# Tuning a minibinder against a YubB ferredoxin-like domain

The target is a YubB ferredoxin-like domain-containing protein from Bacteroidota: MANWCSNTVVFEGKPEAITQIQQLFQILKEKEEQAEEGQLPDFSDSTNGGYFFNIYWNEGDEGNFQYETKWSPNSEILRSIADRYQVDFVQDYEEMGNGIYGRATYQNGILDDVCLSDEDIEAYDFDEDTDTYHFEGETYESDCEILETLLERKLSLL

The starting binder has 64 residues: SRREMRRLARRLLRLIERGEDVSEAKEEFFDLLREQGVKFNPEDFDRVPYQFVKYLASIAIERQ

Here is the predicted structure of the unmutated complex.
């Protein structure tokens, strides 16, 4: 079983382009269900993988998707989609089993992928005795807020 | 609040990953979504619980 990377993407652009992307993801979802295999858009370069698995969105929404990829995020596949339909996107991704936590932003033709380093993650500790996290003198029940804070700080430095 | 949504979503995701009883946390999550005006189909939780929670928590947090 592969390590699943969780991805949430929001596409932003002209309404007609967002509708086309919604149709693309509908097709990917249907093909995955039929073949029981990860999917790529027909126009994508398959050399480096990045297949979409377990695609979900709330009925009635357009341009927002949750999906999984094996091991790592598929930001370059999303870039190819964005280029085809002339849209922007923000992708949040997470696979904490291998210390992967980040955000890729594609805007005005520029892909900016910011991921926490091992050093960033070492800024907080897990206490096995209390099942809590310690960060900058505070105690947390989950590292979720800590990771968000670390990423926001890293994004603001750029 | 963003903090309440983050905490509840994370707890629910852990219960799902461990295969533990989700009943109480699920209803708390649904209640919080309703309070924030987020529409959802409860049947989707039964079908794809992990994706449901990740998606809707993200939507709810962005609305705050």
């Amino acid at each position: 079983m592969a390590n699943w990377c969780s991805n949430t993407v929001v596409f932003e652009g002209k309404p007609e382009a967002i509708t086309q992307i919604q149709q693309l993801f509908q097709i990917l979802k249907e093909k995955e269900e039929q073949a029981e295999e990860g999917q790529l858009p027909d126009f994508s370069d398959s050399t480096n993988g990045g297949y979409f698995f377990n695609i979900y969105w709330n009925e009635g929404d357009e341009g927002n998707f949750q999906y999984e990829t094996k091991w790592s995020p598929n930001s370059e596949i999303l870039r190819s989609i964005a280029d085809r339909y002339q849209v922007d996107f923000v992708q949040d991704y997470e696979e904490m089993g291998n210390g992967i936590y980040g955000r890729a932003t594609y805007q005005n033709g520029i892909l900016d992928d910011v991921c926490l380093s091992d050093e960033d993650i070492e800024a907080y500790d897990f206490d096995e005795d209390t099942d809590t996290y310690h960060f900058e003198g505070e105690t947390y029940e989950s590292d979720c807020e800590i990771l968000e804070t670390l990423l926001e700080r890293k994004l603001s430095l750029l | 609040s963003r903090r309440e949504m983050r905490r509840l979503a994370r707890r629910l995701l852990r219960l799902i990953e461990r295969g533990e009883d989700v009943s109480e946390a699920k209803e708390e999550f649904f209640d919080l979504l309703r309070e924030q005006g987020v529409k959802f189909n409860p049947e989707d939780f039964d079908r794809v619980p992990y994706q449901f929670v990740k998606y809707l928590a993200s939507i709810a947090i962005e609305r705050q």

The site has two parts. The binder's first helix faces an acidic stretch of the target around Cys144, Glu145 and Glu148. Its third and fourth helices meet a target loop carrying Tyr56 and Asn58, and the fourth also lies against the target strand from Asn64 to Gln66.

Each step makes one mutation in the current lead, the best design so far. All structures and outcomes here are computed predictions, untested by experiment.

1. The binder's Tyr55 rests against target Tyr56, Trp57, Asn58 and the Asn64 to Gln66 strand, and hydrogen bonds to Asp61. Would you expect asparagine in place of Tyr55 to loosen the binder's hold? Yes, the predicted hold loosens, and no reliable bound arrangement emerges. Asparagine is probably too short and polar to cover this broad patch. The starting design remains the current lead.

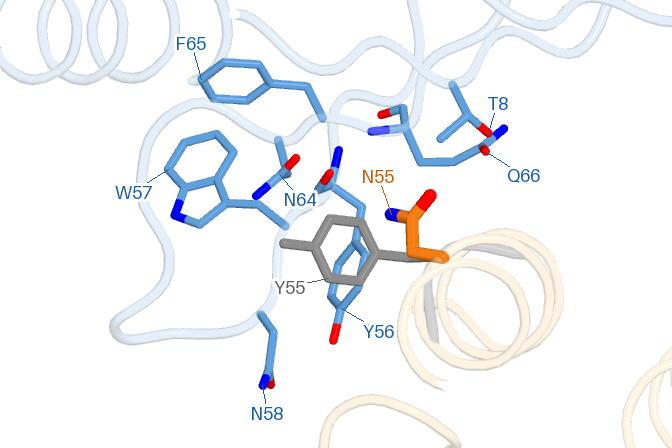
Asparagine (orange) in place of Tyr55 (gray), overlaid on the earlier pose, with target residues including Tyr56, Asn64 and Gln66 in blue. These views use one predicted model apiece and draw its polar contacts as dashes; the text counts only contacts that most of the models share.

2. Arg10, on the binder's first helix, forms a salt bridge with target Glu94 and touches Ser142. What does alanine in place of Arg10 do to binding strength? Predicted strength increases, and the mutation is carried forward. Ala10 sits against target Cys144, suggesting that a compact fit here is worth more than the charge pair.

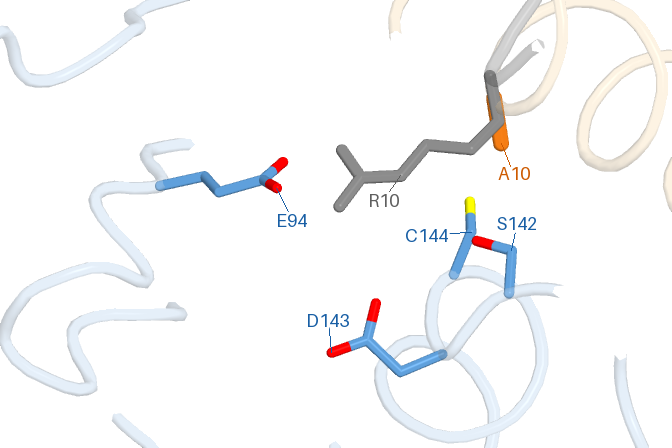
Alanine in place of Arg10, with target Glu94, Ser142 and Cys144.

3. The binder's Arg14 only grazes target Tyr133. Does lysine in place of Arg14 make it bind better? Yes, predicted binding goes up, and Lys14 joins Ala10 in the current lead. It forms a salt bridge with target Asp131 and a hydrogen bond to the backbone of Glu141. The charge is unchanged, so the gain likely comes from its placement.

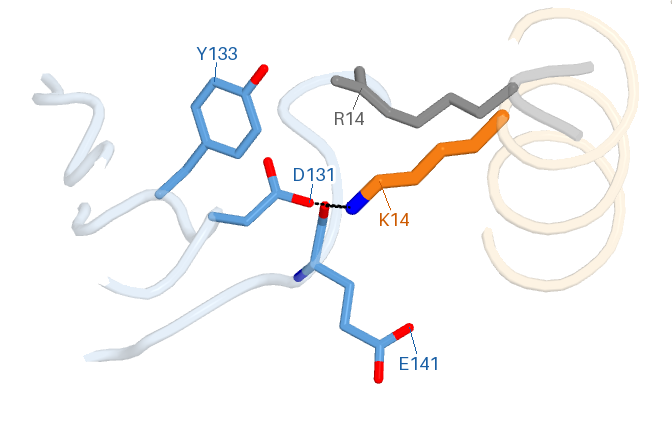
Lysine in place of Arg14, with target Asp131, Tyr133 and Glu141.

4. Ile59, on the binder's fourth helix, leans on target Asn64. If we put asparagine in place of Ile59, do we lose affinity? No, predicted affinity is about the same, and the current lead stands. Asn59 hydrogen bonds to Asn64, while binder Ala10 loses touch with target Cys144; the changes may offset each other.

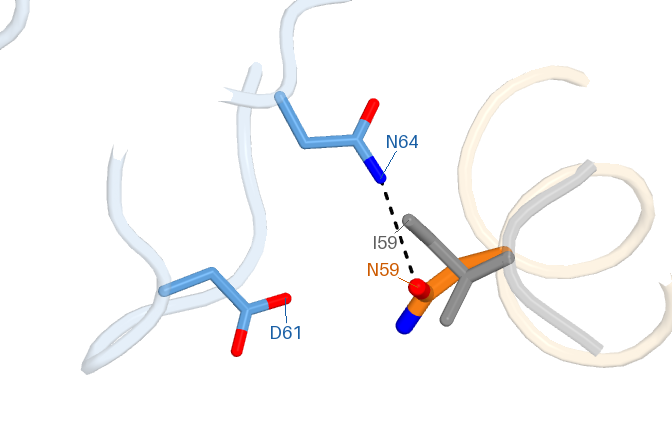
Asparagine in place of Ile59, with target Asp61 and Asn64.

5. Binder Ile59 therefore still meets target Asn64. How does predicted affinity change with leucine in place of Ile59? It holds steady, and isoleucine stays. Leucine only brushes target Asp61 and Asn64, which suggests that close packing at this position contributes little.

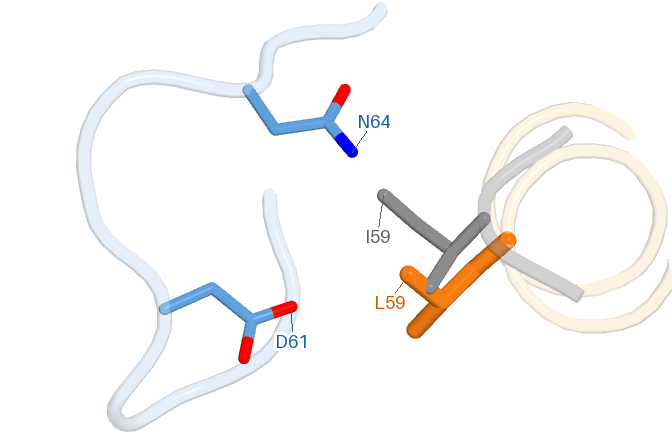
Leucine in place of Ile59, with target Asp61 and Asn64.

6. The binder's Leu56 lies against target Asn58. Would you expect tyrosine in place of Leu56 to loosen the hold? Yes, the modelled hold loosens sharply, so leucine is kept. The variant has no dependable placement on the target, perhaps because the larger, rigid ring cannot fit beside this loop.

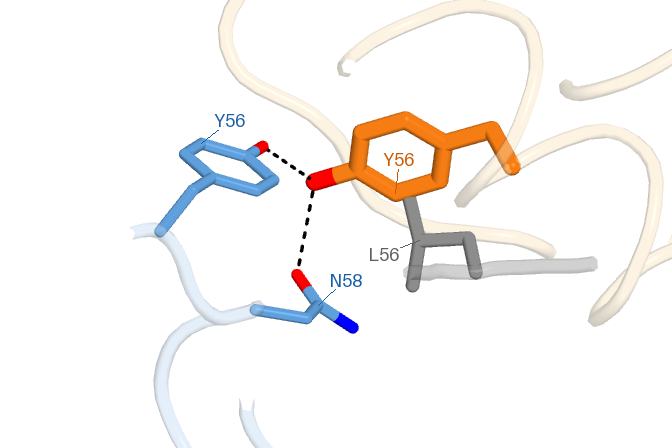
Tyrosine in place of the binder's Leu56, with target Tyr56 and Asn58.

7. Val48, in a binder loop, contacts target Tyr56. What is the impact of methionine in place of Val48? Computed binding strength decreases, and valine stays. Methionine reaches target Asn54 as well as Tyr56, but binder Arg7 loses a salt bridge to target Glu145, and Ala10 parts from Cys144. The longer side chain may nudge the whole binder out of position.

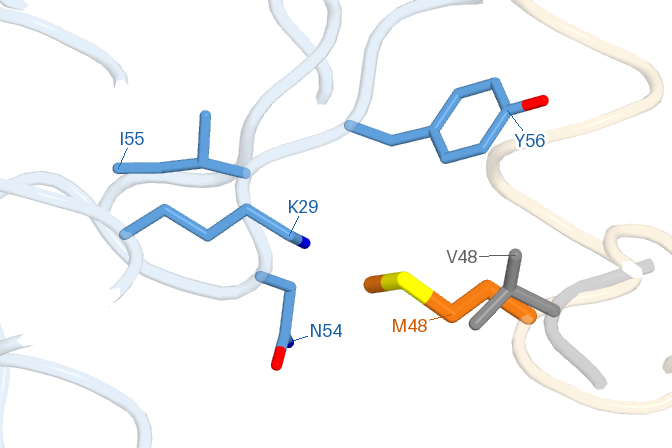
Methionine in place of Val48, with target Lys29, Asn54 and Tyr56.

8. In the current lead, Ala10 touches target Cys144. Does glutamine in place of Ala10 improve binding? No, the variant is predicted to bind worse and is set aside. Glutamine contacts target Ser142 and Cys144, but binder Arg7 and Lys14 lose their salt bridges to target Glu145 and Asp131. Extra bulk here plausibly displaces the neighbouring helical turns.

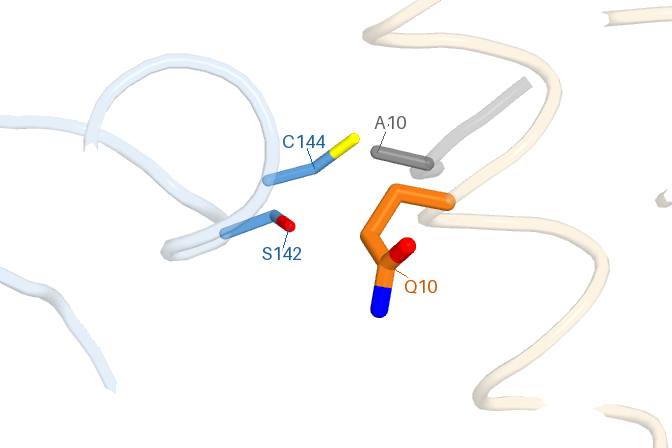
Glutamine in place of Ala10, with target Ser142 and Cys144.

9. Binder Tyr55 still spans the target's Tyr56 loop and adjacent strand, bonding to Asp61. If we put asparagine in place of Tyr55 with Ala10 and Lys14 now present, do we lose affinity? Yes, predicted affinity falls steeply, and tyrosine is retained. Again no convincing complex forms, so the changes in the first helix apparently cannot replace the packing here.

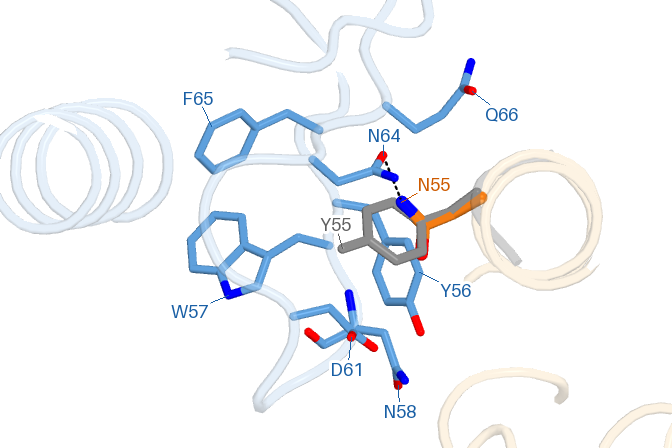
Asparagine in place of Tyr55, with target residues including Tyr56, Asp61 and Phe65.

10. The binder's Arg7 forms a salt bridge with target Glu145. What happens to predicted affinity with lysine in place of Arg7? It stays about level, and the current lead is unchanged. Lysine touches Glu145 without forming the bridge, so a positive charge near this acidic stretch may be enough.

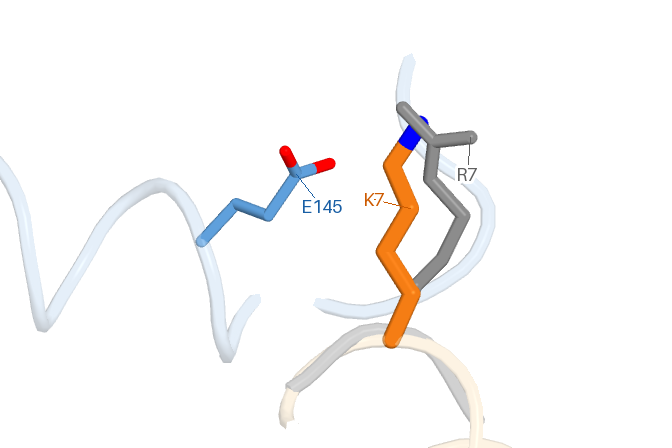
Lysine in place of Arg7, with target Glu145.

11. Binder Lys14 pairs with target Asp131 and bonds to the backbone of Glu141. Would you expect glutamate in place of Lys14 to loosen the hold? Yes, the predicted hold is far weaker, and lysine stays. No trustworthy binding geometry emerges. The likely cause is repulsion, since the mutation sets a negative charge among the target's acidic residues.

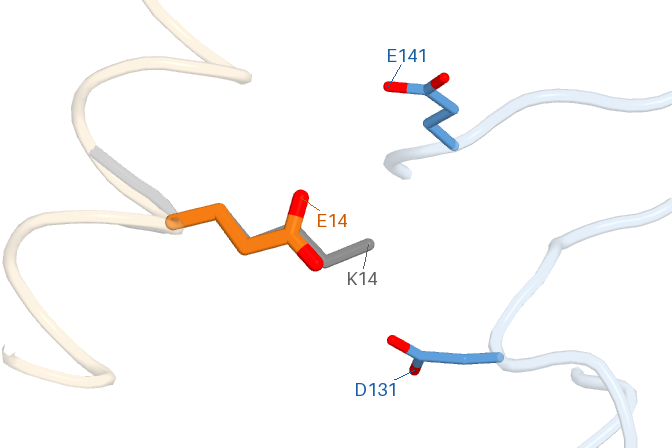
Glutamate in place of Lys14, overlaid on the earlier pose, with target Asp131 and Glu141.

12. Binder Val48 offers a small nonpolar surface to target Tyr56. How does glutamate in place of Val48 affect binding strength? Predicted strength drops greatly, leaving the binder's position uncertain, and valine is kept. Burying a charge against the ring is probably costly. Taken with the methionine result, this points to a need for something both compact and nonpolar.

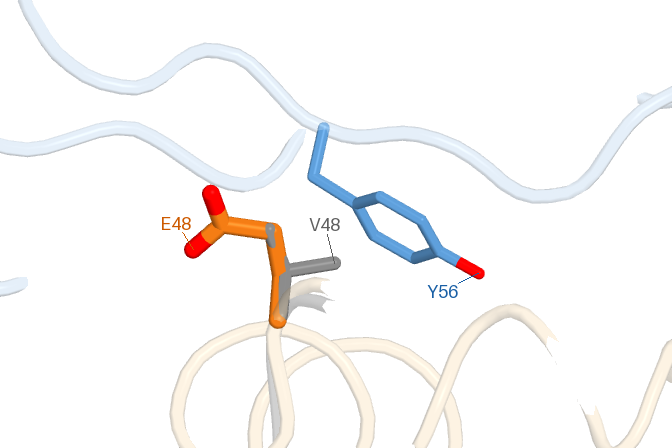
Glutamate in place of Val48, overlaid on the earlier pose, with target Tyr56.

13. The methyl group of binder Ala10 meets target Cys144. Does tyrosine in place of Ala10 make for better binding? No, modelled binding is worse, and alanine remains. The ring touches both Ser142 and Cys144 on the target. Arginine, glutamine and tyrosine all trail alanine despite their different chemistry, so size seems to be the common problem.

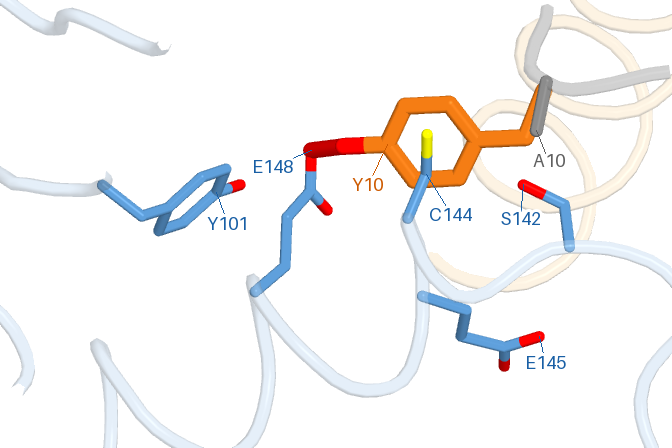
Tyrosine in place of Ala10, with target residues including Ser142, Cys144 and Glu145.

14. The binder's Lys54 lies along target Gln66 and forms a salt bridge with Glu94. If we put histidine in place of Lys54, do we lose affinity? Yes, computed affinity falls a long way, so lysine stays. Histidine keeps the Gln66 contact but loses the bridge. Being shorter and mostly uncharged, it is probably a poor partner for Glu94.

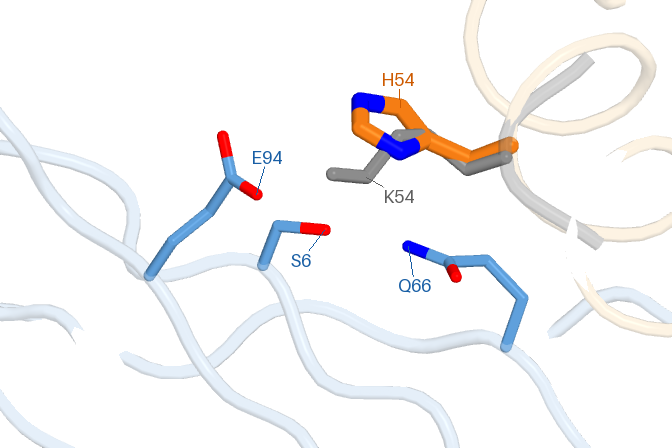
Histidine in place of Lys54, with target Ser6, Gln66 and Glu94.

15. Binder Gln51 nestles among target Asn54, Tyr56 and Gln66. How does predicted affinity respond to arginine in place of Gln51? It falls sharply, and glutamine is retained. There is no well-defined complex to inspect, but a longer, charged side chain may be hard to accommodate among these neighbours.

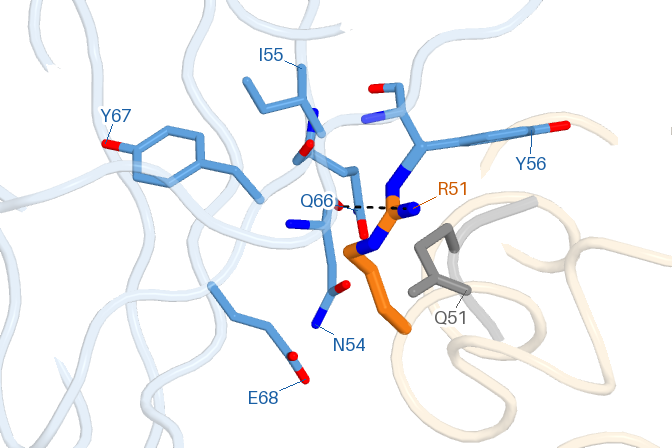
Arginine in place of Gln51, with target residues including Asn54, Tyr56 and Gln66.

16. Asp44, on the binder's third helix, touches target Tyr56 and hydrogen bonds to it. Would you expect proline in place of Asp44 to loosen the hold? Yes, the predicted hold weakens greatly, with no clear docking position, and aspartate stays. Proline removes the hydrogen bonding side chain and tends to disrupt helices; either could account for the loss.

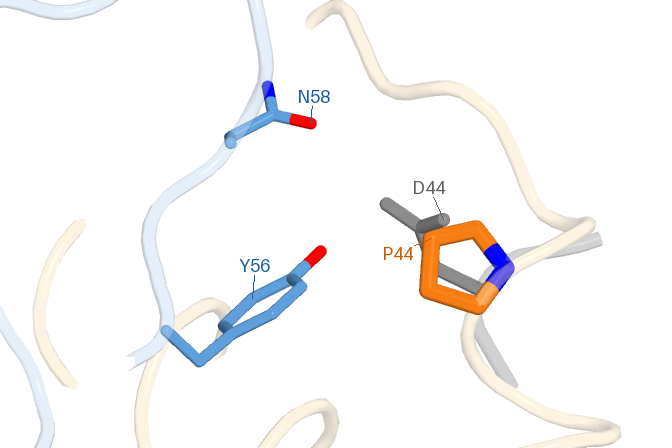
Proline in place of Asp44, overlaid on the earlier pose, with target Tyr56 and Asn58.

17. Glu62, near the end of the binder's fourth helix, makes no consistent contact with the target. What does arginine in place of Glu62 do to binding strength? Predicted strength increases, and Arg62 enters the current lead. It rests on target Val10, hydrogen bonds to Asn64 and forms a salt bridge with Asp92. Its reach and positive charge appear to extend the interface.

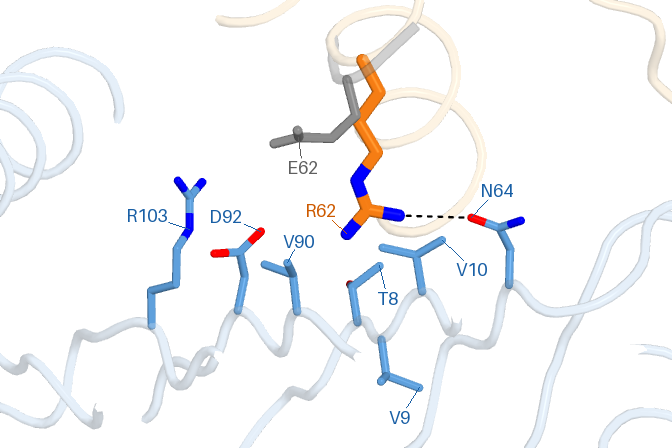
Arginine in place of Glu62, with target residues including Val10, Asn64 and Asp92.

18. Binder Tyr55 covers target Tyr56 to Asn58 and Asn64 to Gln66, and hydrogen bonds to Asp61. Does methionine in place of Tyr55 make the binder bind better? Yes, predicted binding goes up, and the mutation is kept. Methionine retains contact with target Tyr56, Asn64, Phe65 and Gln66. Nearby, binder Gln51 gains a hydrogen bond to the backbone of target Asn54, and binder Ile59 shifts from target Asn64 to Asp61. Binder Arg63 gains a salt bridge to Asp61, while Arg62 loses its bridge to target Asp92. A flexible nonpolar side chain may preserve the central packing while letting its neighbours settle.

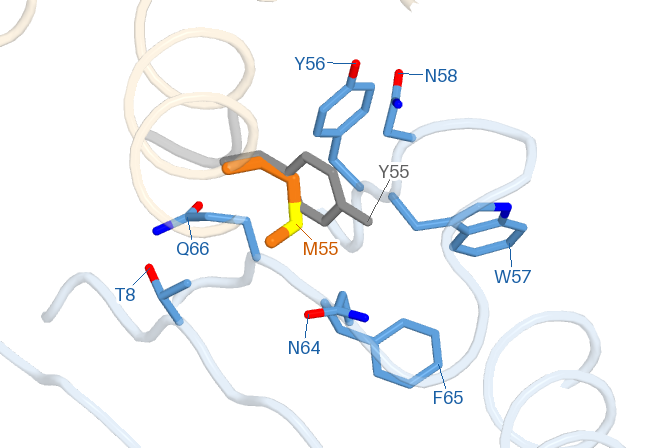
Methionine in place of Tyr55, with target residues including Tyr56, Asn64, Phe65 and Gln66.

The best design carries Ala10, Lys14, Met55 and Arg62, and is predicted to bind far better than the start: SRREMRRLAARLLKLIERGEDVSEAKEEFFDLLREQGVKFNPEDFDRVPYQFVKMLASIAIRRQ

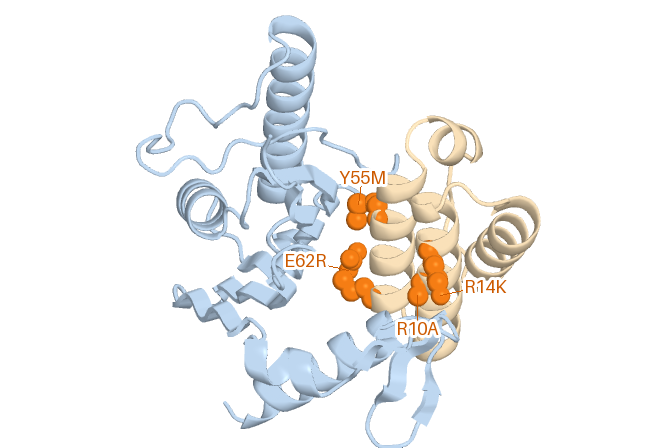
The final complex, with the target in pale blue, the binder in pale orange and the side chains that differ from the start as orange spheres.

The predictions favor a binder that fits closely around target Tyr56 and the adjacent strand. Binder position 55 does best with a sizeable hydrophobic side chain, methionine ahead of tyrosine and both ahead of asparagine. Around it, the preferred binder residues are a hydrogen bonding aspartate at 44, a compact valine at 48, glutamine at 51 and leucine at 56.

They also favor positive charges facing the target's acids: binder Lys14 at target Asp131, Lys54 at Glu94, and either arginine or lysine at position 7 near Glu145. Arginine at binder position 62 adds contacts with target Val10 and Asn64. Binder position 10 is best kept small, even at the cost of a salt bridge, while 59 tolerates both alternatives tried.

The changes to avoid, by the same predictions, are negative charge at binder position 14 or 48, histidine at 54, proline at 44, and extra bulk at 10, 48, 51 or 56. A larger side chain can touch more of this target and still give a poorer design.